# An antibody Fv against a DUF910 family protein

The target is a DUF910 family protein from Bacillota, possibly a single domain of it. The site covered by the antibody Fv is mostly helical and mixes charged side chains with hydrophobic patches.

Target sequence: MTYFELQQLLKQYHTFIYTGDKCGDLDLIQTEIKELYQLGLIDEKIYRDANITIMQERRIEKLKRTQ

Starting Fv: VH: EVQLVESGGGLVQPGGSLRLSCAASGFIFSLSTMNWVRQAPGKGLEWVGEIKLKLFGATTHYAESVKGRFTISRDDSKNSLYLQMNSLKTEDTAVYYCARVGLTPDKGKDSGLEDVPWGQGTTVTVSS VL: DIVMTQTPLSLSVTPGQPASISCKSSQSVELFPGLNFLNWVLQKPGQSPQRLIYEASNRDSGVPDRFSGSGSGTDFTLKISRVEAEDVGVYYCMQTLSDDTFGQGTKLEIK

Predicted structure:
Amino acid sequence: MTYFELQQLLKQYHTFIYTGDKCGDLDLIQTEIKELYQLGLIDEKIYRDANITIMQERRIEKLKRTQ
Amino acid sequence: EVQLVESGGGLVQPGGSLRLSCAASGFIFSLSTMNWVRQAPGKGLEWVGEIKLKLFGATTHYAESVKGRFTISRDDSKNSLYLQMNSLKTEDTAVYYCARVGLTPDKGKDSGLEDVPWGQGTTVTVSS
Amino acid sequence: DIVMTQTPLSLSVTPGQPASISCKSSQSVELFPGLNFLNWVLQKPGQSPQRLIYEASNRDSGVPDRFSGSGSGTDFTLKISRVEAEDVGVYYCMQTLSDDTFGQGTKLEIK
């Protein structure tokens, strides 16, 4: 799952997250994905892949800030 | 009613090919990760592979035992999952199930999703 | 692949007695603290598999409270506090973190 695909998934549930802070955005996205999963609106495989994408995007942002 | 029905099993010789189908109903198939799982006679469960949503490019992943020989596909317009099996071996003899595993149980009236049971399976026998 | 190892492979239990099944993974199935991609599945005789436990410890709807799951990381346990005749079948642990894998199964029989 790419970050774009994760954003497309959120659009299916009428969610748009953009605050100007990538780390803050990723925290809000993770909260929304957890809620969708707990409500049974996305399956365990989607939940797994979304969390992996969020973790990868945090790592990328961390590297950008240390360079 | 949520239902998964496998079909297309049969007897085939080693080296042959077979295509399995799974008809889905009662849930939003296009928003579901779909899986094939098999069980050899008298043996345990073995995951065969998965196919992701078309929204995610319908990307597939396979168990090492079937890579390069099996292909999973989906047709969301027909609510159907497929398994194309090529270069079949006697070790591929099994009951094949389609499944949407890992869904959280119904959390009330507003969830809109139901638990999807495994299908009843279709039998593939690879024998000379 | 993540290898899942179950012990024991067979149990024979007097009705009303407890049963315990261990599942160990070759790698952690915990993506981050508190999130373990581990399920317990039961296949009753002549039936398709059904999930009992998700995320290591959460019972599926309709699963009796005599079933409990515990553990994290690489070590997981399914316990049945009082075995009943309807509990017979083969129990599998299953990880879903990376390319799903099942344990070998544990056959539960009534003595």
């Amino acid at each position: 799952m790419t970050y774009f695909e994760l954003q497309q998934l959120l659009k299916q549930y009428h969610t748009f997250i953009y605050t100007g802070d990538k780390c803050g955005d990723l925290d809000l996205i993770q909260t929304e994905i957890k809620e969708l999963y707990q409500l049974g609106l996305i399956d365990e495989k989607i939940y797994r892949d979304a969390n992996i994408t969020i973790m990868q995007e945090r790592r990328i942002e961390k590297l950008k800030r240390t360079q | 009613e949520v239902q998964l029905v496998e079909s297309g099993g049969g007897l085939v010789q080693p080296g042959g090919s077979l295509r399995l189908s799974c008809a889905a109903s009662g849930f939003i198939f296009s928003l579901s990760t779909m899986n094939w799982v098999r069980q050899a006679p008298g043996k345990g469960l073995e995951w065969v592979g998965e196919i992701k949503l078309k929204l995610f490019g319908a990307t597939t992943h396979y168990a090492e035992s079937v890579k390069g020989r099996f292909t999973i596909s989906r047709d969301d317009s027909k609510n159907s999952l497929y398994l194309q099996m090529n270069s079949l071996k006697t070790e591929d003899t099994a009951v094949y199930y389609c499944a949407r595993v890992g869904l959280t149980p119904d959390k009330g009236k507003d969830s809109g999703l139901e638990d999807v049971p495994w299908g009843q399976g279709t039998t593939v026998t690879v024998s000379s | 692949d993540i290898v899942m190892t179950q012990t024991p492979l067979s149990l024979s239990v007097t009705p009303g007695q407890p049963a315990s099944i261990s599942c160990k993974s070759s790698q952690s199935v915990e993506l981050f603290p508190g999130l373990n991609f581990l399920n317990w599945v039961l296949q009753k005789p002549g039936q398709s598999p059904q999930r009992l436990i998700y995320e290591a410890s959460n019972r599926d709807s309709g699963v009796p409270d005599r079933f409990s799951g515990s553990g994290s990381g690489t070590d997981f346990t399914l316990k049945i506090s009082r075995v009943e005749a309807e509990d017979v079948g083969v129990y599998y642990c299953m990880q879903t973190l990376s390319d799903d894998t099942f344990g070998q199964g544990t056959k539960l029989e009534i003595k």

Every structure and binding outcome described here is a computational prediction, not a measurement. Numbering is sequential along each chain and follows no antibody scheme. Each design is made from, and compared with, the best so far, called the incumbent.

In the starting model, the heavy chain meets target Asp43, Lys45, Ile46 and the target's N-terminal segment. The light chain surrounds target Glu44 and follows the helix from Tyr47 to Met55.

## CDR-L1 and the helix carrying target Glu44

Design 1 makes the light-chain replacement F37D, at a phenylalanine that lies against target Glu44 and Arg48. It is a far poorer predicted binder, and the model finds no reliable placement for it. Aspartate probably both removes a broad packing surface and brings a negative charge near target Glu44.

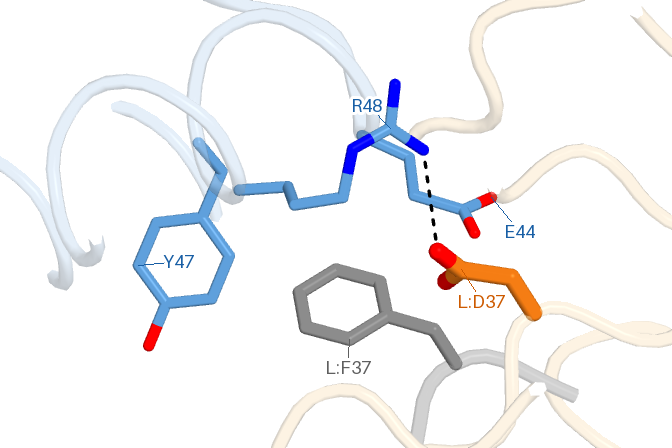
Light-chain F37D is shown with the old side chain in gray, the new one in orange and target Glu44, Tyr47 and Arg48 in blue. In every panel, a dashed line is a polar contact in that particular model; the text counts only contacts that most of the models share.

Design 2 combines heavy-chain S32N+R100Y+G102N with light-chain F37Y. In the heavy chain, Ser32 grazes target Asp43, Arg100 has no stable contact, and Gly102 forms a backbone-to-backbone hydrogen bond with target Glu44. Light-chain Phe37 covers target Glu44 and Arg48. The combination is predicted to diminish binding greatly, leaving no dependable complex to inspect. Tyrosine keeps the aromatic ring, and losing the glycine might strain CDR-H3, but the effects cannot be separated.

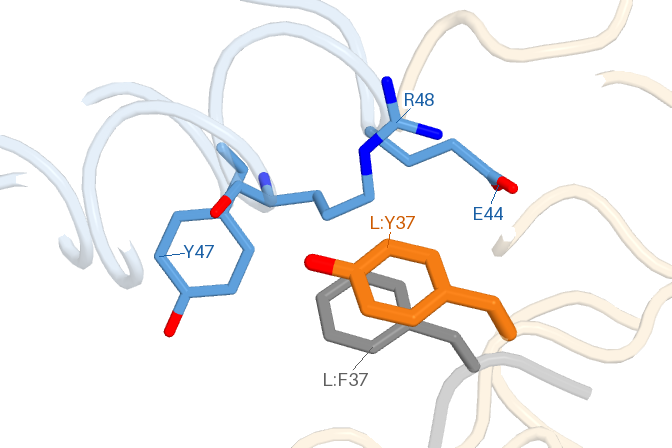
Light-chain F37Y appears beside target Glu44, Tyr47 and Arg48.

Design 3 carries light-chain L31Y, replacing a leucine that rests on target Asn51, Ile52 and Met55. The modelled interface deteriorates. Tyrosine retains only the Ile52 contact, suggesting that a long, flat ring fits this stretch of helix less well than a compact aliphatic group.

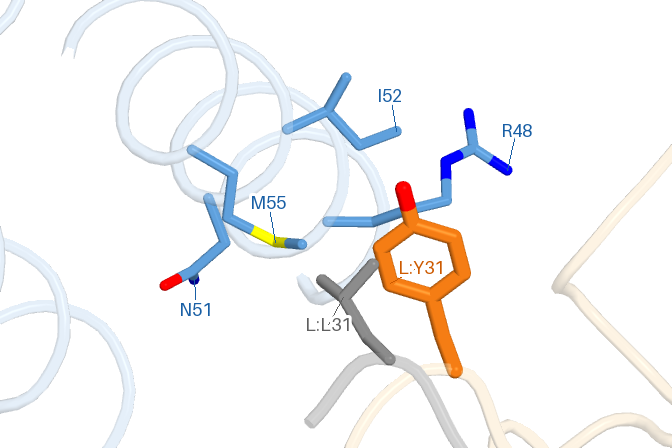
Light-chain L31Y is drawn with target Arg48, Asn51, Ile52 and Met55.

## CDR-H3 and its neighbouring loops

Design 4 joins heavy-chain R100V+G102R to light-chain F37E+L97D. Heavy-chain Arg100 has no regular partner, while heavy-chain Gly102 bonds to the backbone of target Glu44. Light-chain Phe37 and Leu97 both touch target Arg48, and the ring also meets Glu44. By the model, this design is much less likely to bind, and its position on the target is unresolved. Glutamate near target Glu44 could be repelled, as proposed for aspartate in design 1, though the other replacements may contribute.

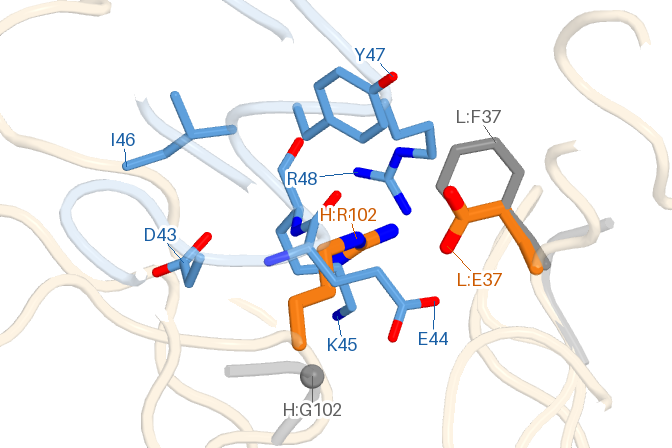
Heavy-chain G102R and light-chain F37E are overlaid on the earlier design's pose, with target residues Asp43 to Arg48.

Design 5 introduces heavy-chain G108S, at a CDR-H3 glycine with no persistent target contact. It is a far better predicted binder and becomes the incumbent. The serine does not engage the target either, but heavy-chain Leu31 now packs against target Gln12, and heavy-chain Thr104 against target Gln38. Serine allows fewer backbone conformations than glycine and may settle the loop in a useful shape, although the contacts do not establish this.

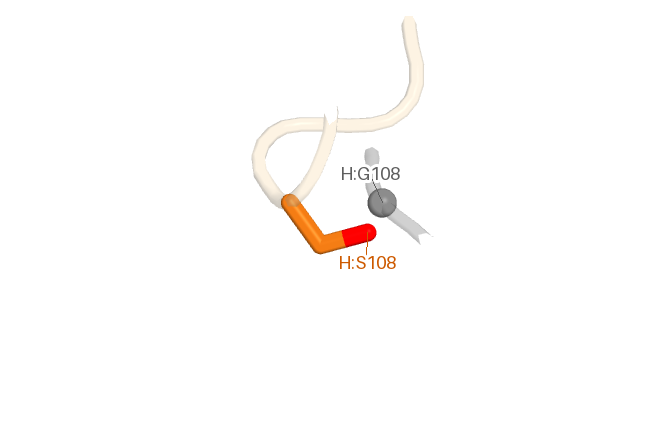
Heavy-chain G108S is shown with no target residue near enough to draw.

Design 6 makes heavy-chain I28T+T33S+T104D and light-chain F32I. Heavy-chain Ile28 has no stable contact, whereas heavy-chain Thr33 hydrogen-bonds to target Asp43 and touches Lys45. Heavy-chain Thr104 bonds to the backbone of target Tyr37 and touches Gln38, and light-chain Phe32 lies on target Asn51. The modelled interface deteriorates sharply.

In the heavy chain, Thr28 remains unengaged, Ser33 keeps the threonine's contacts, and Leu31 leaves target Gln12. Heavy-chain Asp104 packs against target Tyr37 and Gln38 without the hydrogen bond, and light-chain Ile32 shifts to target Met55. Exchanging a hydroxyl donor for an unpaired charge at heavy-chain position 104 is one plausible cost, but it is not tested alone.

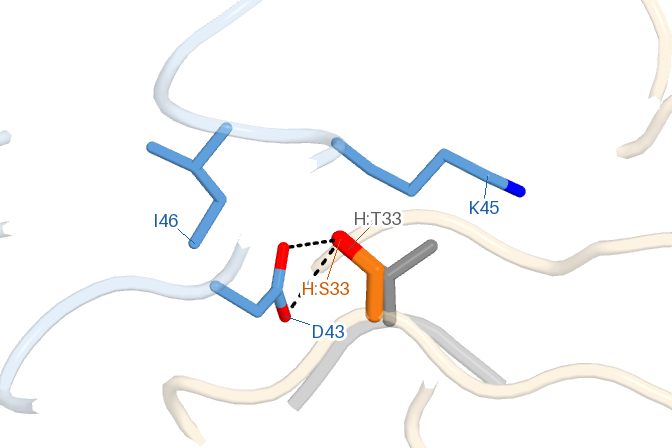
Heavy-chain T33S appears with target Asp43, Lys45 and Ile46.

Design 7 pairs heavy-chain V101Y+L103F with light-chain F32L+D60L. Heavy-chain Val101 touches target Asp43, Glu44 and Lys45, and heavy-chain Leu103 touches target Gly40 and Asp43. Light-chain Phe32 meets target Asn51, while light-chain Asp60 has no lasting contact. The set is predicted to boost binding, and all four replacements join G108S in the new incumbent.

Heavy-chain Tyr101 lies against target Lys45 and takes over the backbone bond to target Glu44 from heavy-chain Gly102. Heavy-chain Phe103 reaches target Tyr37 and Gln38, which heavy-chain Thr104 releases. Light-chain Leu32 spans target Asn51 and Met55, and light-chain Leu60 stays unengaged. Heavy-chain Arg100 now bonds to the backbone of target Gly40 and touches Asp43, while heavy-chain Leu31 gains target Tyr13. CDR-H3 appears to reseat more favorably, but no single replacement can be credited.

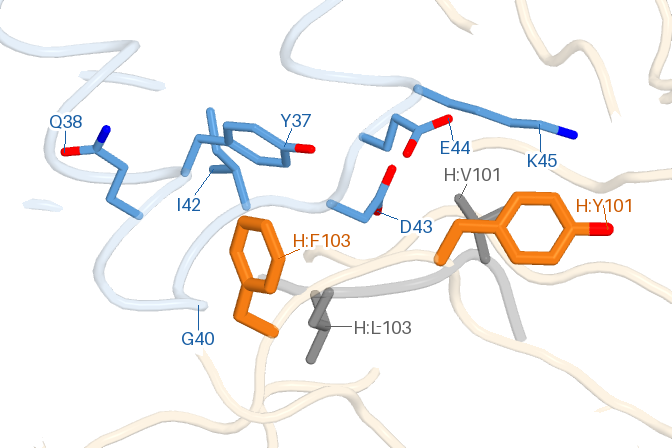
Heavy-chain V101Y+L103F is drawn with target Tyr37, Gln38, Gly40 and Ile42 to Lys45.

## The patches around target Met55, Tyr37 and Lys45

Design 8 applies light-chain L32F, reverting the leucine that spans target Asn51 and Met55. Predicted binding is about the same, and the incumbent keeps leucine. Phenylalanine reaches the same residues, so either hydrophobic side chain seems adequate, and F32L is unlikely to explain the gain in design 7.

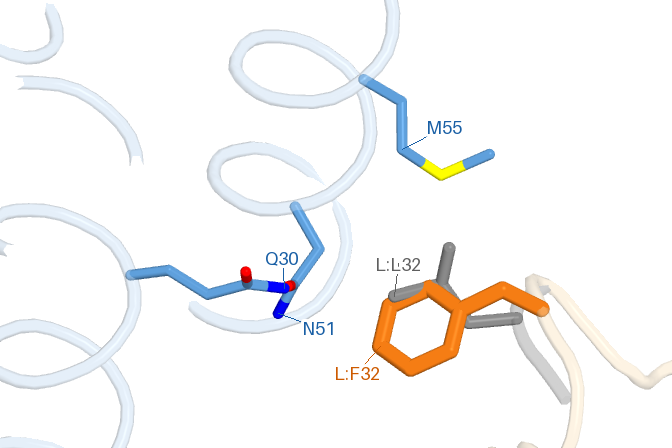
Light-chain L32F is shown near target Gln30, Asn51 and Met55.

Design 9 combines heavy-chain T33V+F103M with light-chain L31D+F37V. Heavy-chain Thr33 bonds to target Asp43 and touches Lys45, and heavy-chain Phe103 covers target Tyr37 and Gln38. Light-chain Leu31 rests on target Asn51, Ile52 and Met55, and light-chain Phe37 on target Glu44, Tyr47 and Arg48. The result is a poorer predicted binder.

Heavy-chain Val33 keeps the backbone bond to target Asp43 but lacks the hydroxyl for the side-chain bond. Heavy-chain Met103 retains only target Tyr37, and light-chain Val37 only target Glu44. Light-chain Asp31 bonds to target Asn51 and touches Arg48, giving up Ile52 and Met55. Thinner packing at several positions probably outweighs the new polar contact.

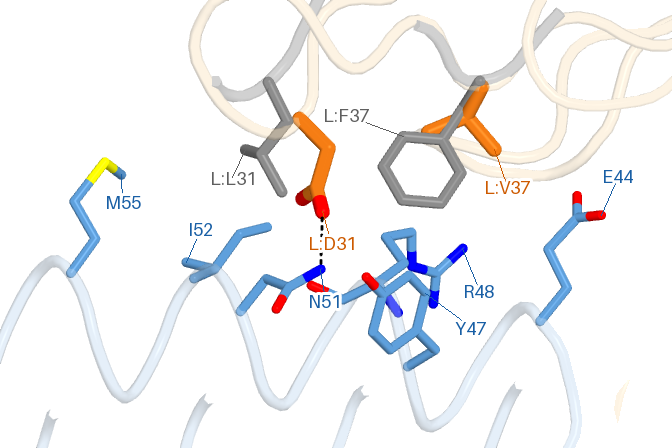
Light-chain L31D+F37V appears with target Glu44, Tyr47, Arg48, Asn51, Ile52 and Met55.

Design 10 makes heavy-chain F103V alone, replacing the ring that covers target Tyr37 and Gln38. The model rates it less likely to bind. Valine merely brushes target Gly40 and is probably too short to reach the ring's partners.

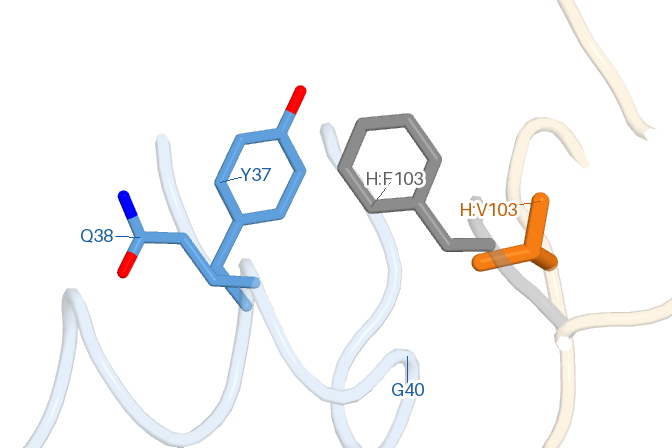
Heavy-chain F103V is drawn with target Tyr37, Gln38 and Gly40.

Design 11 carries heavy-chain Y101F, at the tyrosine that touches target Lys45 and bonds through its backbone to target Glu44. The modelled interface neither improves nor deteriorates appreciably, so tyrosine stays. Phenylalanine preserves both interactions and also packs against target Glu44, a contact that light-chain Phe37 loses. The hydroxyl therefore appears dispensable.

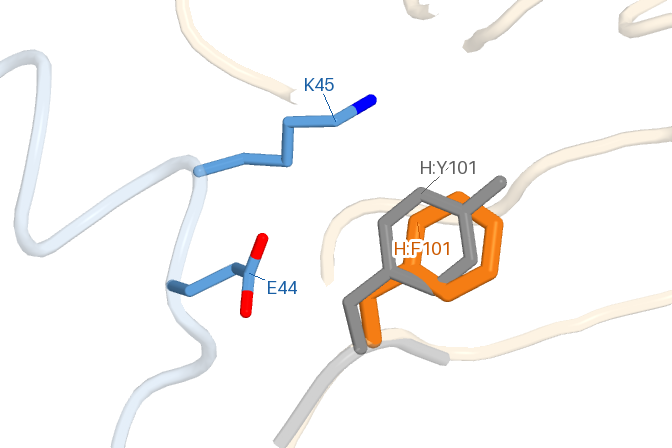
Heavy-chain Y101F is shown beside target Glu44 and Lys45.

## CDR-H2 and the polar contacts around target Glu44 and Lys45

Design 12 makes heavy-chain L55H+P105L+L113F with light-chain T96S. Heavy-chain Leu55 lies on target Gln8 and Leu9. Heavy-chain Pro105 grazes target Leu39 and Gly40, and heavy-chain Leu113 grazes target Gln38. Light-chain Thr96 hydrogen-bonds to and packs against target Glu44, with a backbone bond to Arg48. These replacements are predicted to diminish binding substantially.

Heavy-chain His55 only skims target Gln8 and Gln12. Heavy-chain Leu105 stays marginal, while heavy-chain Phe113 packs against target Gln38. Light-chain Ser96 keeps the hydrogen bonds but not the packing, and light-chain Asn39 loses its bond to target Glu44. Looser contact at both the target's N-terminal helix and its Glu44 may underlie the decline.

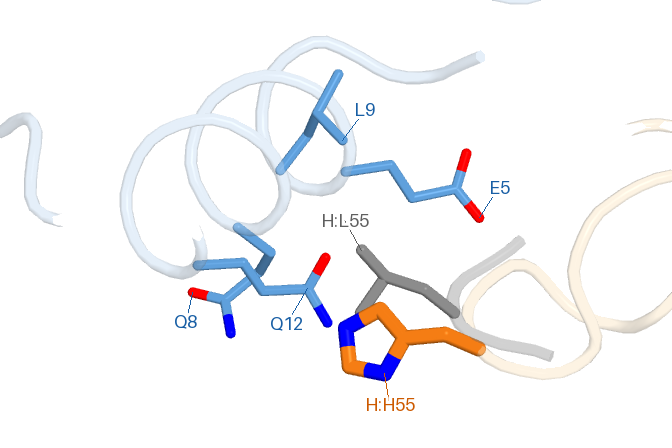
Heavy-chain L55H appears with target Glu5, Gln8, Leu9 and Gln12.

Design 13 joins heavy-chain N35T+L55Q+L113Y to light-chain F37Q. In the heavy chain, Asn35 hydrogen-bonds to target Lys45, Leu55 covers target Gln8 and Leu9, and Leu113 brushes target Gln38. Light-chain Phe37 lies across target Glu44, Tyr47 and Arg48. This design is less likely to bind, by the model.

Heavy-chain Gln55 bonds to target Gln12, and heavy-chain Tyr113 meets target Gln38. However, heavy-chain Thr35 has no stable partner, light-chain Gln37 hardly reaches target Glu44, and heavy-chain Phe56 leaves target Leu9. The new contacts seem not to repay the lost ones.

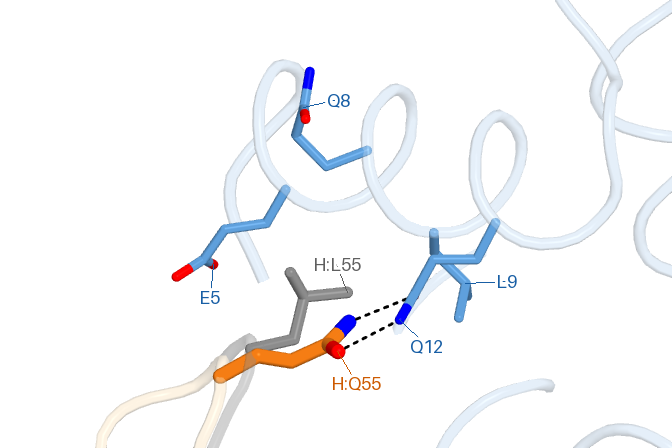
Heavy-chain L55Q is drawn with target Glu5, Gln8, Leu9 and Gln12.

Design 14 combines heavy-chain F103L with light-chain F37R+N39S+L97D. Heavy-chain Phe103 rests on target Tyr37 and Gln38. In the light chain, Phe37 covers target Glu44, Tyr47 and Arg48, Asn39 bonds to target Glu44, and Leu97 touches target Arg48. The modelled interface deteriorates.

Light-chain Arg37 and Asp97 form salt bridges with target Glu44 and Arg48, respectively, but light-chain Ser39 disengages and heavy-chain Leu103 only grazes target Gly40. Charged groups must shed water to pair, so the bridges may return less than the lost packing and hydrogen bonding provided.

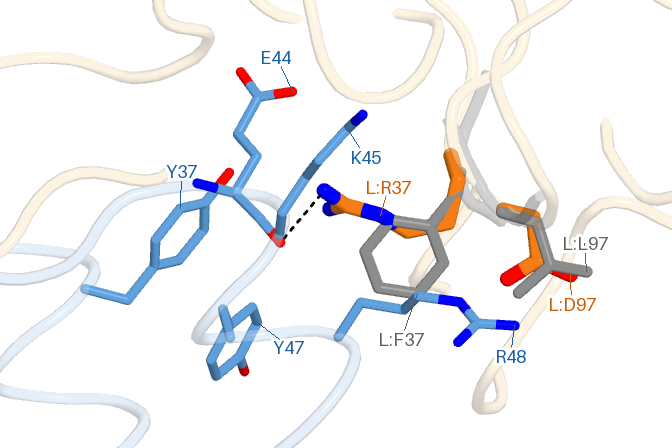
Light-chain F37R+L97D is shown with target Tyr37, Glu44, Lys45, Tyr47 and Arg48.

Design 15 makes heavy-chain N35S+F56Y and light-chain L32F+Y54L. Heavy-chain Asn35 bonds to target Lys45, and heavy-chain Phe56 lies on target Met1, Glu5 and Leu9. Light-chain Leu32 spans target Asn51 and Met55, while light-chain Tyr54, in the framework, skims target Tyr37. It is a poorer predicted binder than the incumbent.

Heavy-chain Tyr56 gains a hydrogen bond to target Asp49 but loses Leu9. Heavy-chain Ser35 and light-chain Leu54 have no lasting contacts, and light-chain Phe32 keeps only target Asn51. Because L32F is neutral alone, the lost Lys45 bond and Leu9 packing are likelier causes, though neither is isolated.

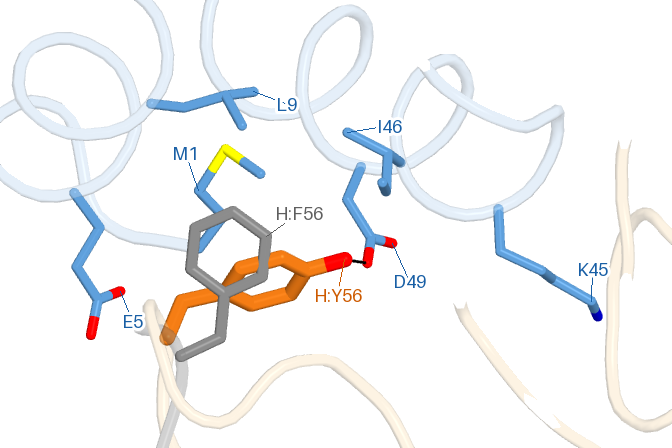
Heavy-chain F56Y appears with target Met1, Glu5, Leu9, Lys45, Ile46 and Asp49.

## CDR-H3 beside target Tyr37 and Gln38

Design 16 carries heavy-chain F103L+T104N+K109P+E114P. Within this loop, Phe103 covers target Tyr37 and Gln38, Thr104 brushes target Leu39, and Lys109 and Glu114 have no stable contacts. By the model it is about as likely to bind as the incumbent, which is retained.

Heavy-chain Leu103 reaches both target Tyr37 and Gln38, and light-chain Tyr54 now packs against target Tyr37. The new asparagine and prolines do not engage the target. Since the same leucine misses this patch in design 14, its fit probably depends on the surrounding loops.

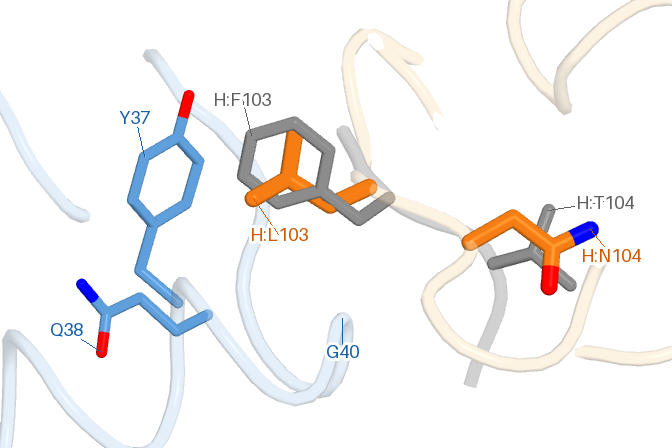
Heavy-chain F103L+T104N is drawn with target Tyr37, Gln38 and Gly40.

## The whole interface

The best design overall is design 7, carrying heavy-chain V101Y+L103F+G108S and light-chain F32L+D60L. It is a far better predicted binder than the starting Fv, and its interface is modelled with confidence.

Final Fv: VH: EVQLVESGGGLVQPGGSLRLSCAASGFIFSLSTMNWVRQAPGKGLEWVGEIKLKLFGATTHYAESVKGRFTISRDDSKNSLYLQMNSLKTEDTAVYYCARYGFTPDKSKDSGLEDVPWGQGTTVTVSS VL: DIVMTQTPLSLSVTPGQPASISCKSSQSVELLPGLNFLNWVLQKPGQSPQRLIYEASNRLSGVPDRFSGSGSGTDFTLKISRVEAEDVGVYYCMQTLSDDTFGQGTKLEIK

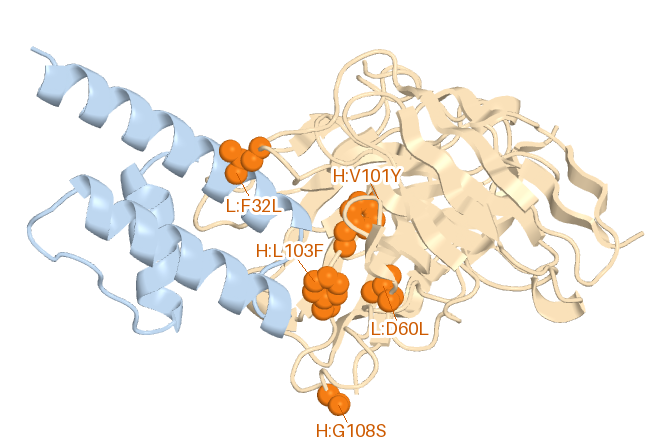
The final complex shows the target in pale blue and the binder in pale orange, with side chains that differ from the start as orange spheres.

The predictions favor a polar centre bordered by hydrophobic packing. Target Glu44 is held by light-chain Asn39, Arg51 and Thr96 and by the backbone at heavy-chain position 101, where tyrosine and phenylalanine serve about equally. Target Lys45 pairs with heavy-chain Asn35 and Glu50 and light-chain Asp100, while target Asp43 takes hydrogen bonds from heavy-chain Thr33.

Around this centre, the model prefers a light chain with phenylalanine at 37, leucine at 31, and leucine or phenylalanine at 32. In the heavy chain it favors serine over glycine at 108 and a hydrophobic side chain at 103 that reaches target Tyr37 and Gln38, either phenylalanine or, in a suitable loop, leucine. Heavy-chain Leu55 and Phe56 also appear worth keeping against target Leu9, although that evidence comes from combined replacements.

The predictions most directly disfavor aspartate at light-chain 37, tyrosine at light-chain 31 and valine at heavy-chain 103. More tentatively, they argue against shortening the central asparagines or trading hydrophobic packing for new hydrogen bonds and salt bridges.